# Reading a nanobody interface one replacement at a time

The target is a peptidase S24/S26A/S26B/S26C domain-containing protein from Alphaproteobacteria, possibly one domain of it: MIRIYKITGNSMYPEYCDKDYLLVFTLFKKQFIKNNQNIVFIHSRLGLIIKKIVSIDYLNKTFCVKGNNSQSISSEMLGIINFSQIKGVPLLHIKNNSN

The starting binder is a 118-residue nanobody: EVQLVESGGGLVQPGGSLRLSCAASDDLFSFAAVGWYRQAPGKGREFVAAISSGGSTEYADSVKGRFTISRDNSKNTVYLQMNSLRAEDTAVYYCAAQWENQLTGPYWGQGTQVTVSS

Backbone model:
């Protein structure tokens, strides 16, 4: 299944900008996630978000993520995320910028 | 899930002042961009003011010079100081918080009523 999300505001700057669209693939084998990959998940405190994976524990089926920059919420504060919280992987970023 | 609670609304005469508060019980609030919006009866919700996690501010033209948004991260609270209130400022005021990379819309508070009437 593919879901489309409209990005509002600059909450994902610089990687994703306001009025961009993100296609998210929601049916995949979670064992194939990789470091440095963007992942869409439900965070217990922040709701549905997208972050970049920094480490994966395949045995315990958990991972850690990071924000876009040094002012972002730290990996420690975001905590350890379970594979069960994953909602999808981004497939396509449709930019709405004109040159 | 982070919860937001607005307070400080009430009845005030034209020319008066009110200070609204938007409080969260979660210290991740200091990383959110926070905005104030208002909705008068029979109208859509309109932007009033916003403050970034870094403290940069933005105001609607209709409130510039009269309203001031500020934040106190030690208290997980964002304030809206409203001076020189007018009848057209009468509305339910909502705070909203949005974090970096959040894909759903911002989290909203329940709203607080501001009524400007003689």
């Amino acid at each position: 299944m593919i879901r489309i999300y409209k990005i509002t505001g600059n909450s994902m700057y610089p990687e994703y900008c306001d009025k961009d669209y993100l296609l998210v693939f929601t049916l995949f084998k979670k064992q194939f996630i990789k470091n440095n990959q963007n992942i869409v998940f439900i965070h217990s405190r922040l709701g549905l978000i997208i972050k970049k994976i920094v480490s994966i524990d395949y045995l315990n089926k958990t991972f850690c993520v990071k924000g876009n920059n040094s002012q972002s919420i730290s990996s420690e504060m975001l905590g350890i995320i379970n594979f069960s919280q994953i909602k999808g992987v981004p497939l396509l970023h449709i930019k709405n910028n004109s040159n | 899930e982070v919860q937001l609670v607005e307070s400080g609304g009430g009845l005030v005469q034209p020319g008066g002042s009110l200070r609204l508060s938007c409080a969260a019980s979660d210290d991740l609030f200091s990383f959110a961009a926070v905005g104030w919006y208002r909705q008068a009866p029979g109208k859509g919700r309109e932007f009033v003011a916003a403050i970034s996690s870094g403290g940069s501010t933005e105001y609607a033209d209709s409130v510039k010079g009269r309203f001031t948004i500020s934040r106190d991260n030690s208290k997980n609270t964002v304030y809206l100081q409203m001076n020189s209130l007018r009848a057209e400022d009468t509305a339910v005021y909502y705070c909203a918080a949005q974090w970096e990379n959040q894909l759903t819309g911002p989290y909203w508070g329940q709203g607080t009523q501001v009524t400007v009437s003689s």

The site centres on a target strand running through L48, I49, I50 and K51, flanked by loops bearing M12, Y13, N68 and S72. The binder's CDR3 lies along this strand, while its CDR1 meets target R45, L46, I73 and M77. Numbering is sequential along each chain and follows no antibody scheme.

Every structure and binding effect here is a model's prediction, and none is an experimental finding. Each variant is compared with the parent sequence, the best design up to that point.

## CDR3 and the central strand

What happens with N101→D and T104→R? Binder N101 hydrogen-bonds to target S11, I50 and N68 and lies against M12 and K51, while T104 rests on target L48.

Predicted binding is improved, and this variant becomes the parent sequence. D101 keeps bonds to I50 and N68 and adds a salt bridge to K51. R104 still rests on L48, and binder F31 and A33 now reach target Y13. Pairing an acid with the lysine is a plausible reason, though the two replacements are not separated.

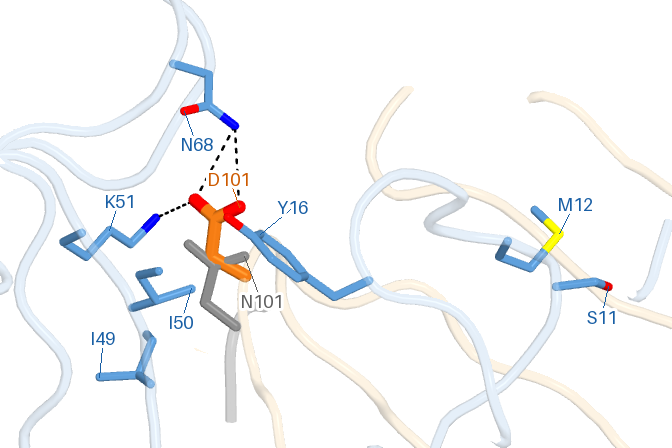
N101→D beside target I50, K51 and N68, with the old side chain gray, the new one orange and target residues blue. Dashes in these pictures mark polar contacts in a single prediction; the text counts only contacts that most of the models share.

How about Q98→E with R104→T? Binder Q98 touches target G9 and hydrogen-bonds to N10, and R104 leans on target L48.

This variant is expected to be a weaker binder. E98 bonds to the backbone of N10 and S11 but loses the N10 side chain, T104 only grazes the target, and the new CDR1 contacts with Y13 disappear. An amide can both donate and accept hydrogen bonds, which may suit this loop better than a carboxylate.

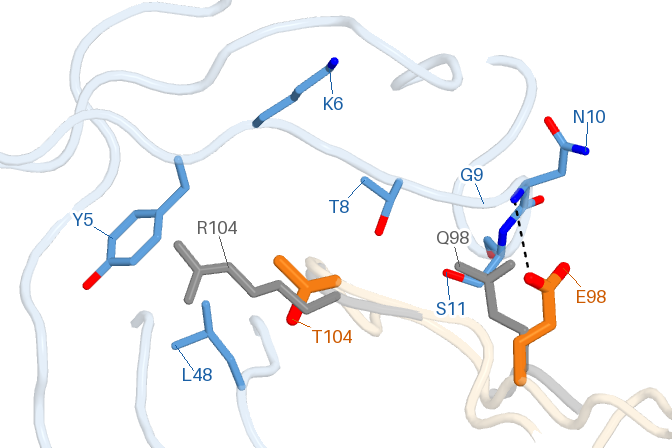
Q98→E and R104→T near target G9, N10, S11 and L48.

## Side chains around target L46 and M12

What follows from exchanging aromatic rings, F31→Y and W99→F? Binder F31 sits against target S72, I73 and M77, with a backbone bond to Y13, and W99 covers target L46.

The modelled interface deteriorates. Both new rings keep their neighbours, but binder residues 31 and 33 lose Y13, and Q98 loses its bonds to N10. These losses are mostly indirect, so a small shift of the loops may be responsible.

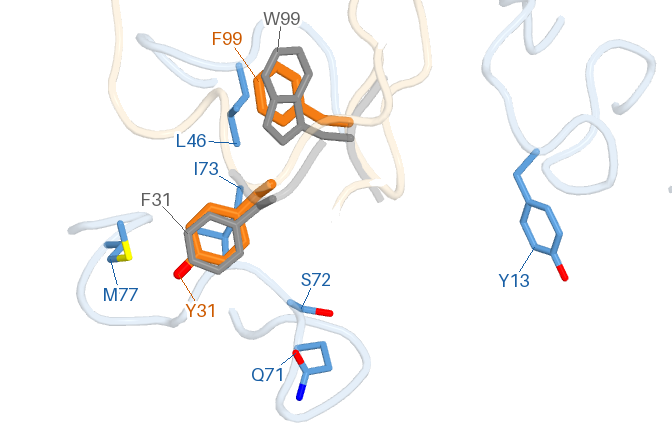
F31→Y and W99→F with target Y13, L46, I73 and M77.

And G35→E together with Q102→V? Binder G35 has no steady contact, while Q102 hydrogen-bonds to the backbone of target L46.

The pair is predicted to stabilize the complex, and this variant takes over as the parent sequence. E35 reaches target M12. V102 nestles against L46 and I49, and its backbone bonds to N10, although binder Q98 gives up a bond to N10 and L103 leaves target V40. A compact nonpolar side chain probably suits L46 and I49, but E35 may contribute too.

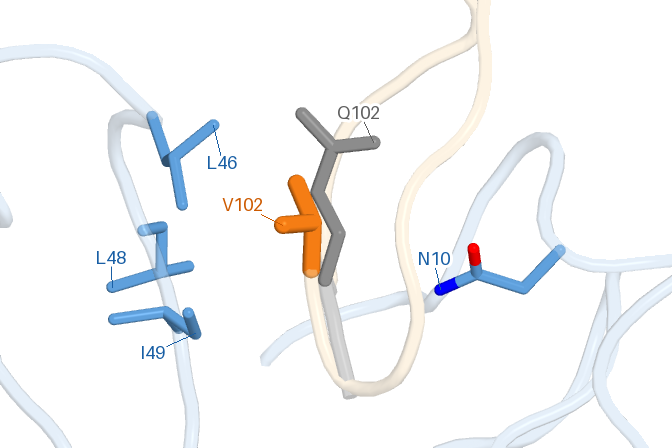
Q102→V among target N10, L46, L48 and I49.

## Charges and shapes across CDR1 and CDR3

What do L28→I and E100→N do? Binder L28 fits among target R45, L46, I73 and M77. E100 forms a salt bridge with target K51, hydrogen-bonds to N68 and S72, and touches Y13.

Predicted binding is sharply reduced, and the model cannot place the binder reliably. Asparagine is shorter than glutamate and uncharged, so it could not keep the salt bridge, while isoleucine branches closer to the backbone than leucine. Either could matter.

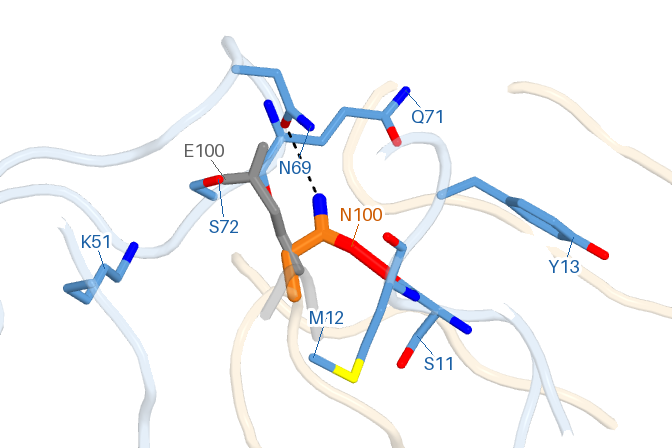
E100→N near target Y13, K51 and S72.

What if an acid is removed in one place and added in another, with D26→Q and V102→E? Binder D26 pairs with target R45, and V102 lies against target L46 and I49.

A much weaker binder is expected, with no dependable binding geometry. The likely costs are a lost salt bridge at the edge and a charge pressed against nonpolar side chains.

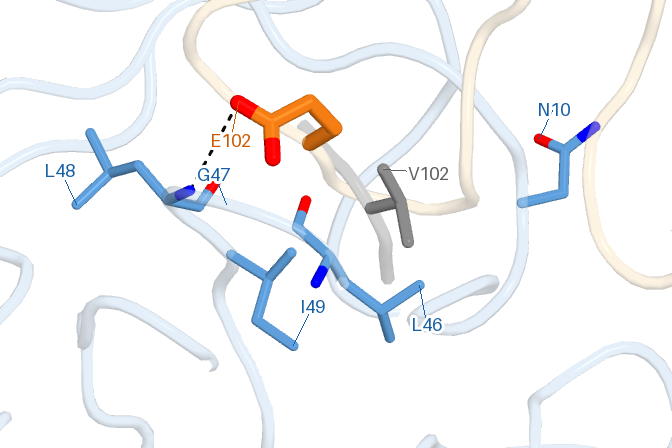
V102→E beside target N10, L46 and I49.

How does CDR1 respond to F31→P and A33→P? Both binder residues make backbone hydrogen bonds to target Y13. F31 also contacts target S72, I73 and M77, and A33 contacts M12.

These replacements are predicted to destabilize the complex severely, leaving its arrangement uncertain. Proline has no backbone NH and restricts the loop's shape, so it may disrupt the approach to Y13. The aromatic ring at 31 is also gone.

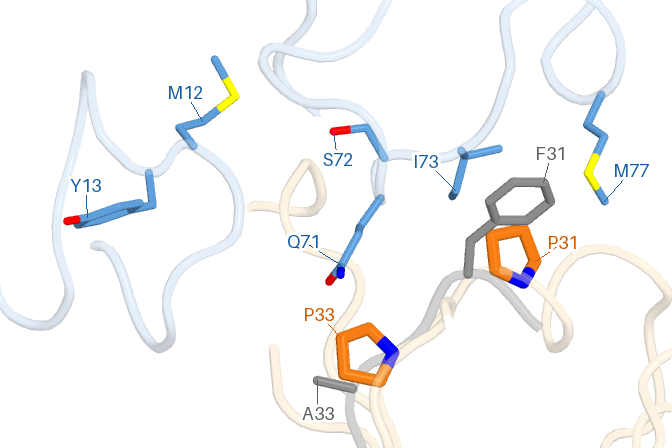
F31→P and A33→P facing target M12, Y13, I73 and M77.

Where does L28→I lead when paired with A33→E? Binder L28 spans target R45, L46, I73 and M77, and A33 sits against target M12 and Y13.

Predicted binding is reduced. I28 keeps only L46 and I73, E33 keeps only M12, and binder D27 loses its salt bridge to R45. Leucine's shape and alanine's small size seem to seat CDR1 more fully. Because this variant carries I28 and still docks, E100→N probably contributed to the larger drop seen earlier.

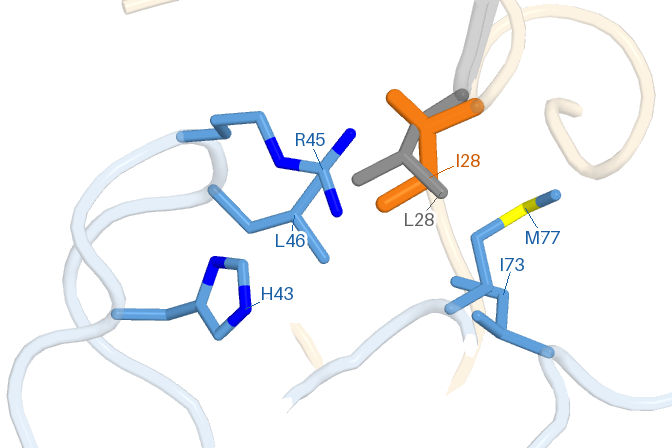
L28→I among target R45, L46, I73 and M77.

## Binder position 101 and target K51

What comes of S52→G and D101→T? Binder S52, in CDR2, just brushes target M12. D101 bonds to the backbone of target I50, to N68 and, through its charge, to K51.

The modelled interface deteriorates badly, and no trustworthy placement emerges. Since S52 does little at the interface, losing the aspartate is the likelier cause, though glycine could also loosen CDR2.

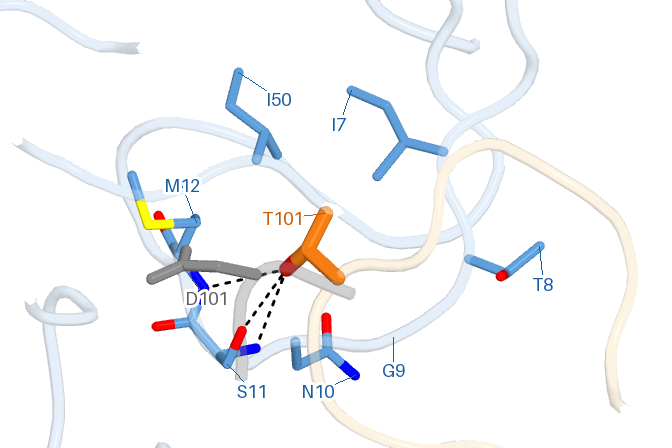
D101→T with target N10, S11, M12 and I50.

What about L28→K with D101→S? Binder L28 occupies the largely nonpolar patch beside target R45, and D101 pairs with target K51.

This variant is expected to bind far more weakly, and its position on the target is unresolved. Lysine would bring a positive charge next to R45, while serine cannot form the salt bridge, so both loops may suffer.

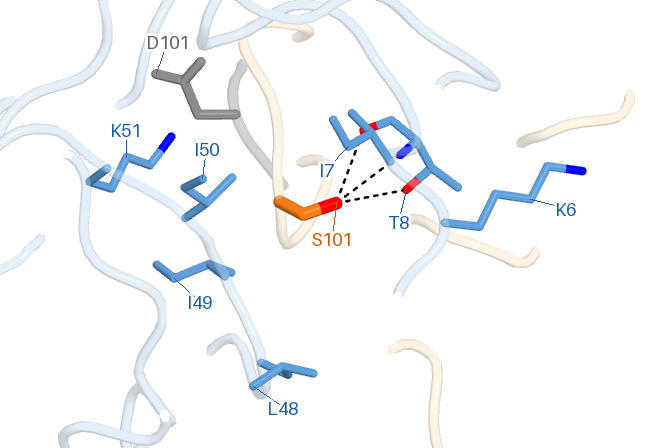
D101→S near target L48, I49, I50 and K51.

What is the effect of D101→I and V102→Y? These neighbouring binder residues follow the target strand, D101 at I50 and K51, and V102 at L46 and I49.

Predicted binding falls steeply, without a convincing docked structure. Isoleucine offers nothing polar to K51 or N68, and tyrosine may be too bulky for the space that valine fills.

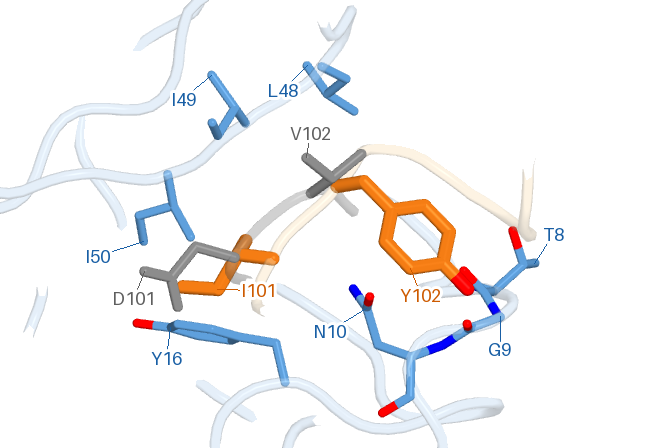
D101→I and V102→Y, laid onto the parent's pose, near target N10, I49 and I50.

## The flanking loops and the strand

How do E100→D and G105→N fare? Binder E100 reaches target Y13, K51, N68 and S72, and G105 pairs backbone to backbone with target T8.

The variant is predicted to destabilize the complex greatly. N105 keeps the T8 pairing and adds one with G9, but D100 trades all of glutamate's partners for a hydrogen bond to N69. The charge is the same, so the shorter reach is the probable problem.

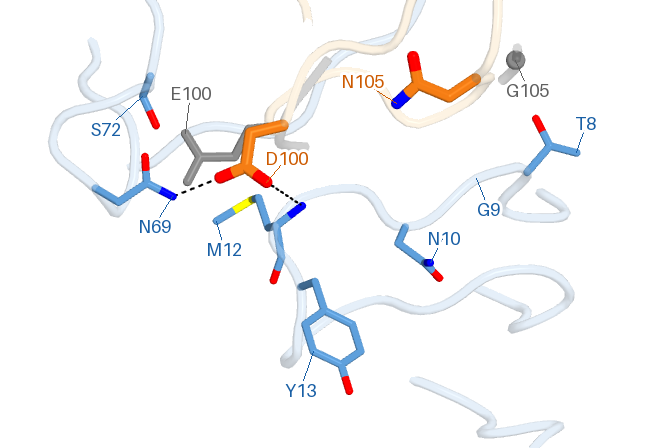
E100→D and G105→N with target T8, G9, Y13, N69 and S72.

What should we expect from D27→G and A32→M? Binder D27 forms a salt bridge with target R45, and A32 lightly touches target Y13.

The modelled interface deteriorates greatly, and the binder has no well-defined position. Glycine removes the charge and adds flexibility, while methionine may crowd the loop. The contacts cannot tell us which matters more.

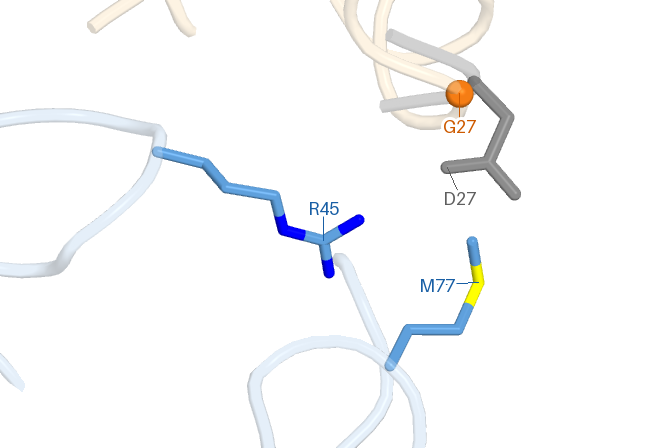
D27→G, laid onto the parent's pose, beside target R45 and M77.

What do the tyrosines of A33→Y and L103→Y bring? Binder A33 lies against target M12 and Y13. L103 is surrounded by target I7, Y16, L48, I49 and I50, with backbone bonds to T8 and L48.

Predicted binding is greatly reduced, and the docking is too uncertain to read. Both positions appear closely fitted already, so a large ring at either could push the chains apart.

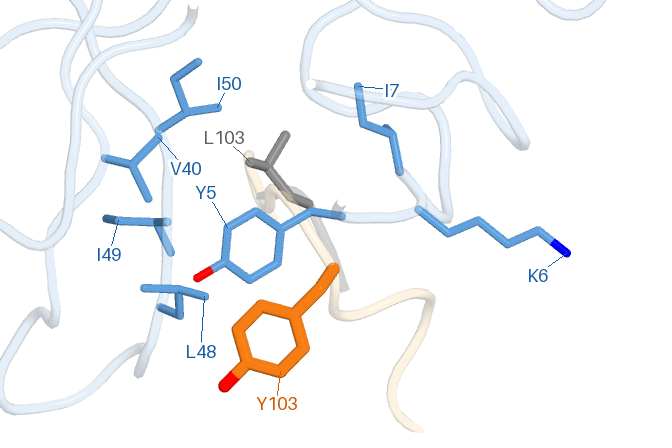
L103→Y among target I7, V40, L48 and I50.

What happens when D101→S is combined with R104→T? Binder D101 holds target I50, K51 and N68, and R104 rests on target L48.

The result is expected to be a much weaker binder. S101 still bonds to I50, but its link to K51 becomes an ordinary hydrogen bond and N68 is released. T104 stays on L48, while binder A33, E100 and L103 lose target M12, Y13 and I7, respectively. This fits a role for the charge at 101, although R104→T may share the cost.

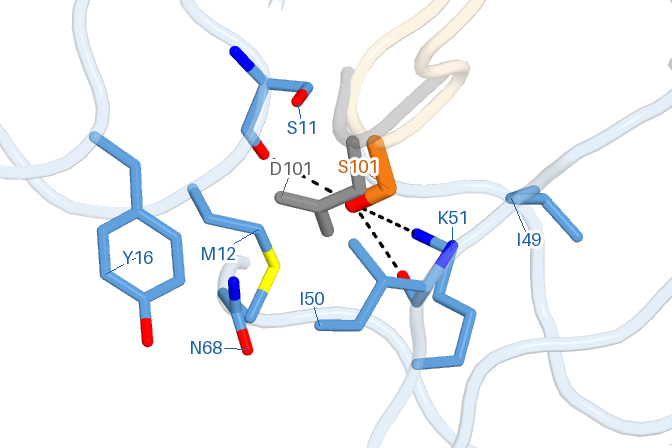
D101→S beside target I50, K51 and N68.

How do L28→Y and S52→T play out? Binder L28 sits among target R45, L46, I73 and M77, and S52 is at the fringe of target M12.

A large destabilization of the complex is predicted, with no reliable structure to inspect. Tyrosine may overfill the leucine's patch, though an effect of threonine on CDR2 cannot be excluded.

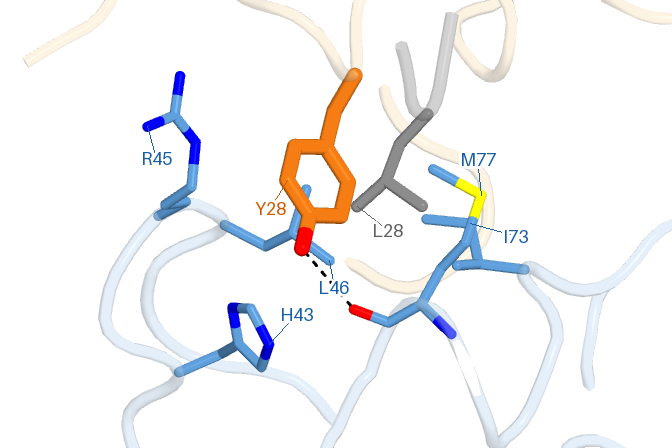
L28→Y with target H43, R45, L46, I73 and M77.

And E100→D alongside R104→T? Binder E100 links target K51, N68 and S72, while R104 lies on target L48.

Here the modelled interface deteriorates markedly. T104 gains hydrogen bonds to the backbone of L46 and L48, yet D100 makes only glancing contact with K51 and N69. Both variants carrying D100 lose the salt bridge, which suggests that glutamate's length matters.

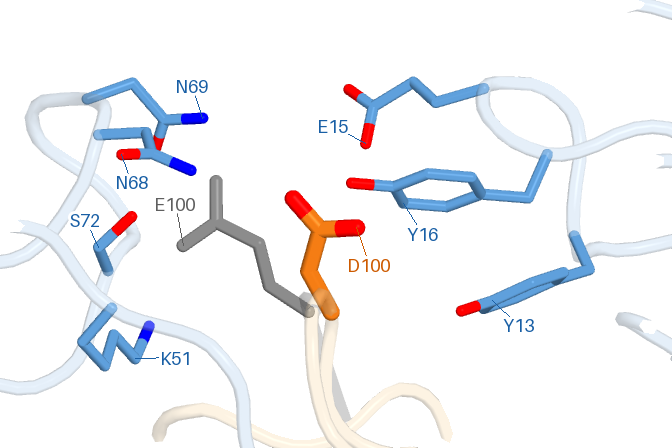
E100→D near target Y13, K51, N68, N69 and S72.

## What this target wants from a binder

The best design carries G35→E, N101→D, Q102→V and T104→R: EVQLVESGGGLVQPGGSLRLSCAASDDLFSFAAVEWYRQAPGKGREFVAAISSGGSTEYADSVKGRFTISRDNSKNTVYLQMNSLRAEDTAVYYCAAQWEDVLRGPYWGQGTQVTVSS

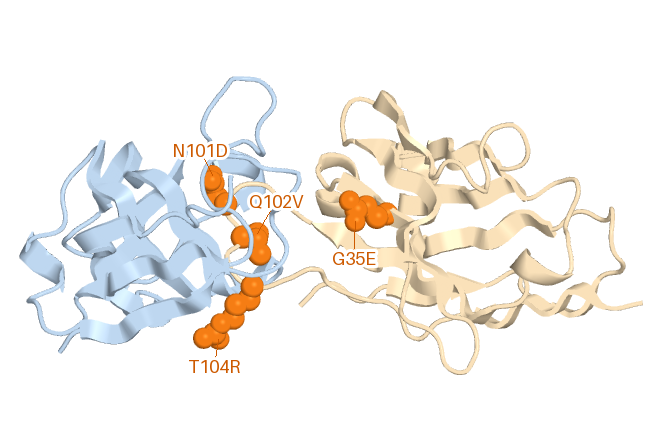
The whole final complex, with the target pale blue, the binder pale orange and side chains that differ from the start as orange spheres.

Its predicted binding is much better than that of the starting nanobody, though the modelled interface is only moderately confident. Replacements always came in pairs, so individual preferences remain inferences.

The predictions favor a CDR3 that follows the target strand with two acids at target K51: a glutamate at binder position 100, long enough to reach N68 and S72 too, and an aspartate at 101. Next come a compact nonpolar residue at 102, against target L46 and I49, and a leucine at 103. They also favor keeping binder Q98, W99 and R104, though the contacts do not explain a preference for arginine.

In CDR1, the predictions favor binder D26 and D27 facing target R45, L28 and F31 on the I73 and M77 patch, and a small A33 beside M12 and Y13, with E35 also reaching M12. They disfavor shortening or neutralizing the acids at 26, 27, 100 and 101, putting prolines in CDR1, and placing charges or large rings at the closely fitted positions 28, 33, 102 and 103.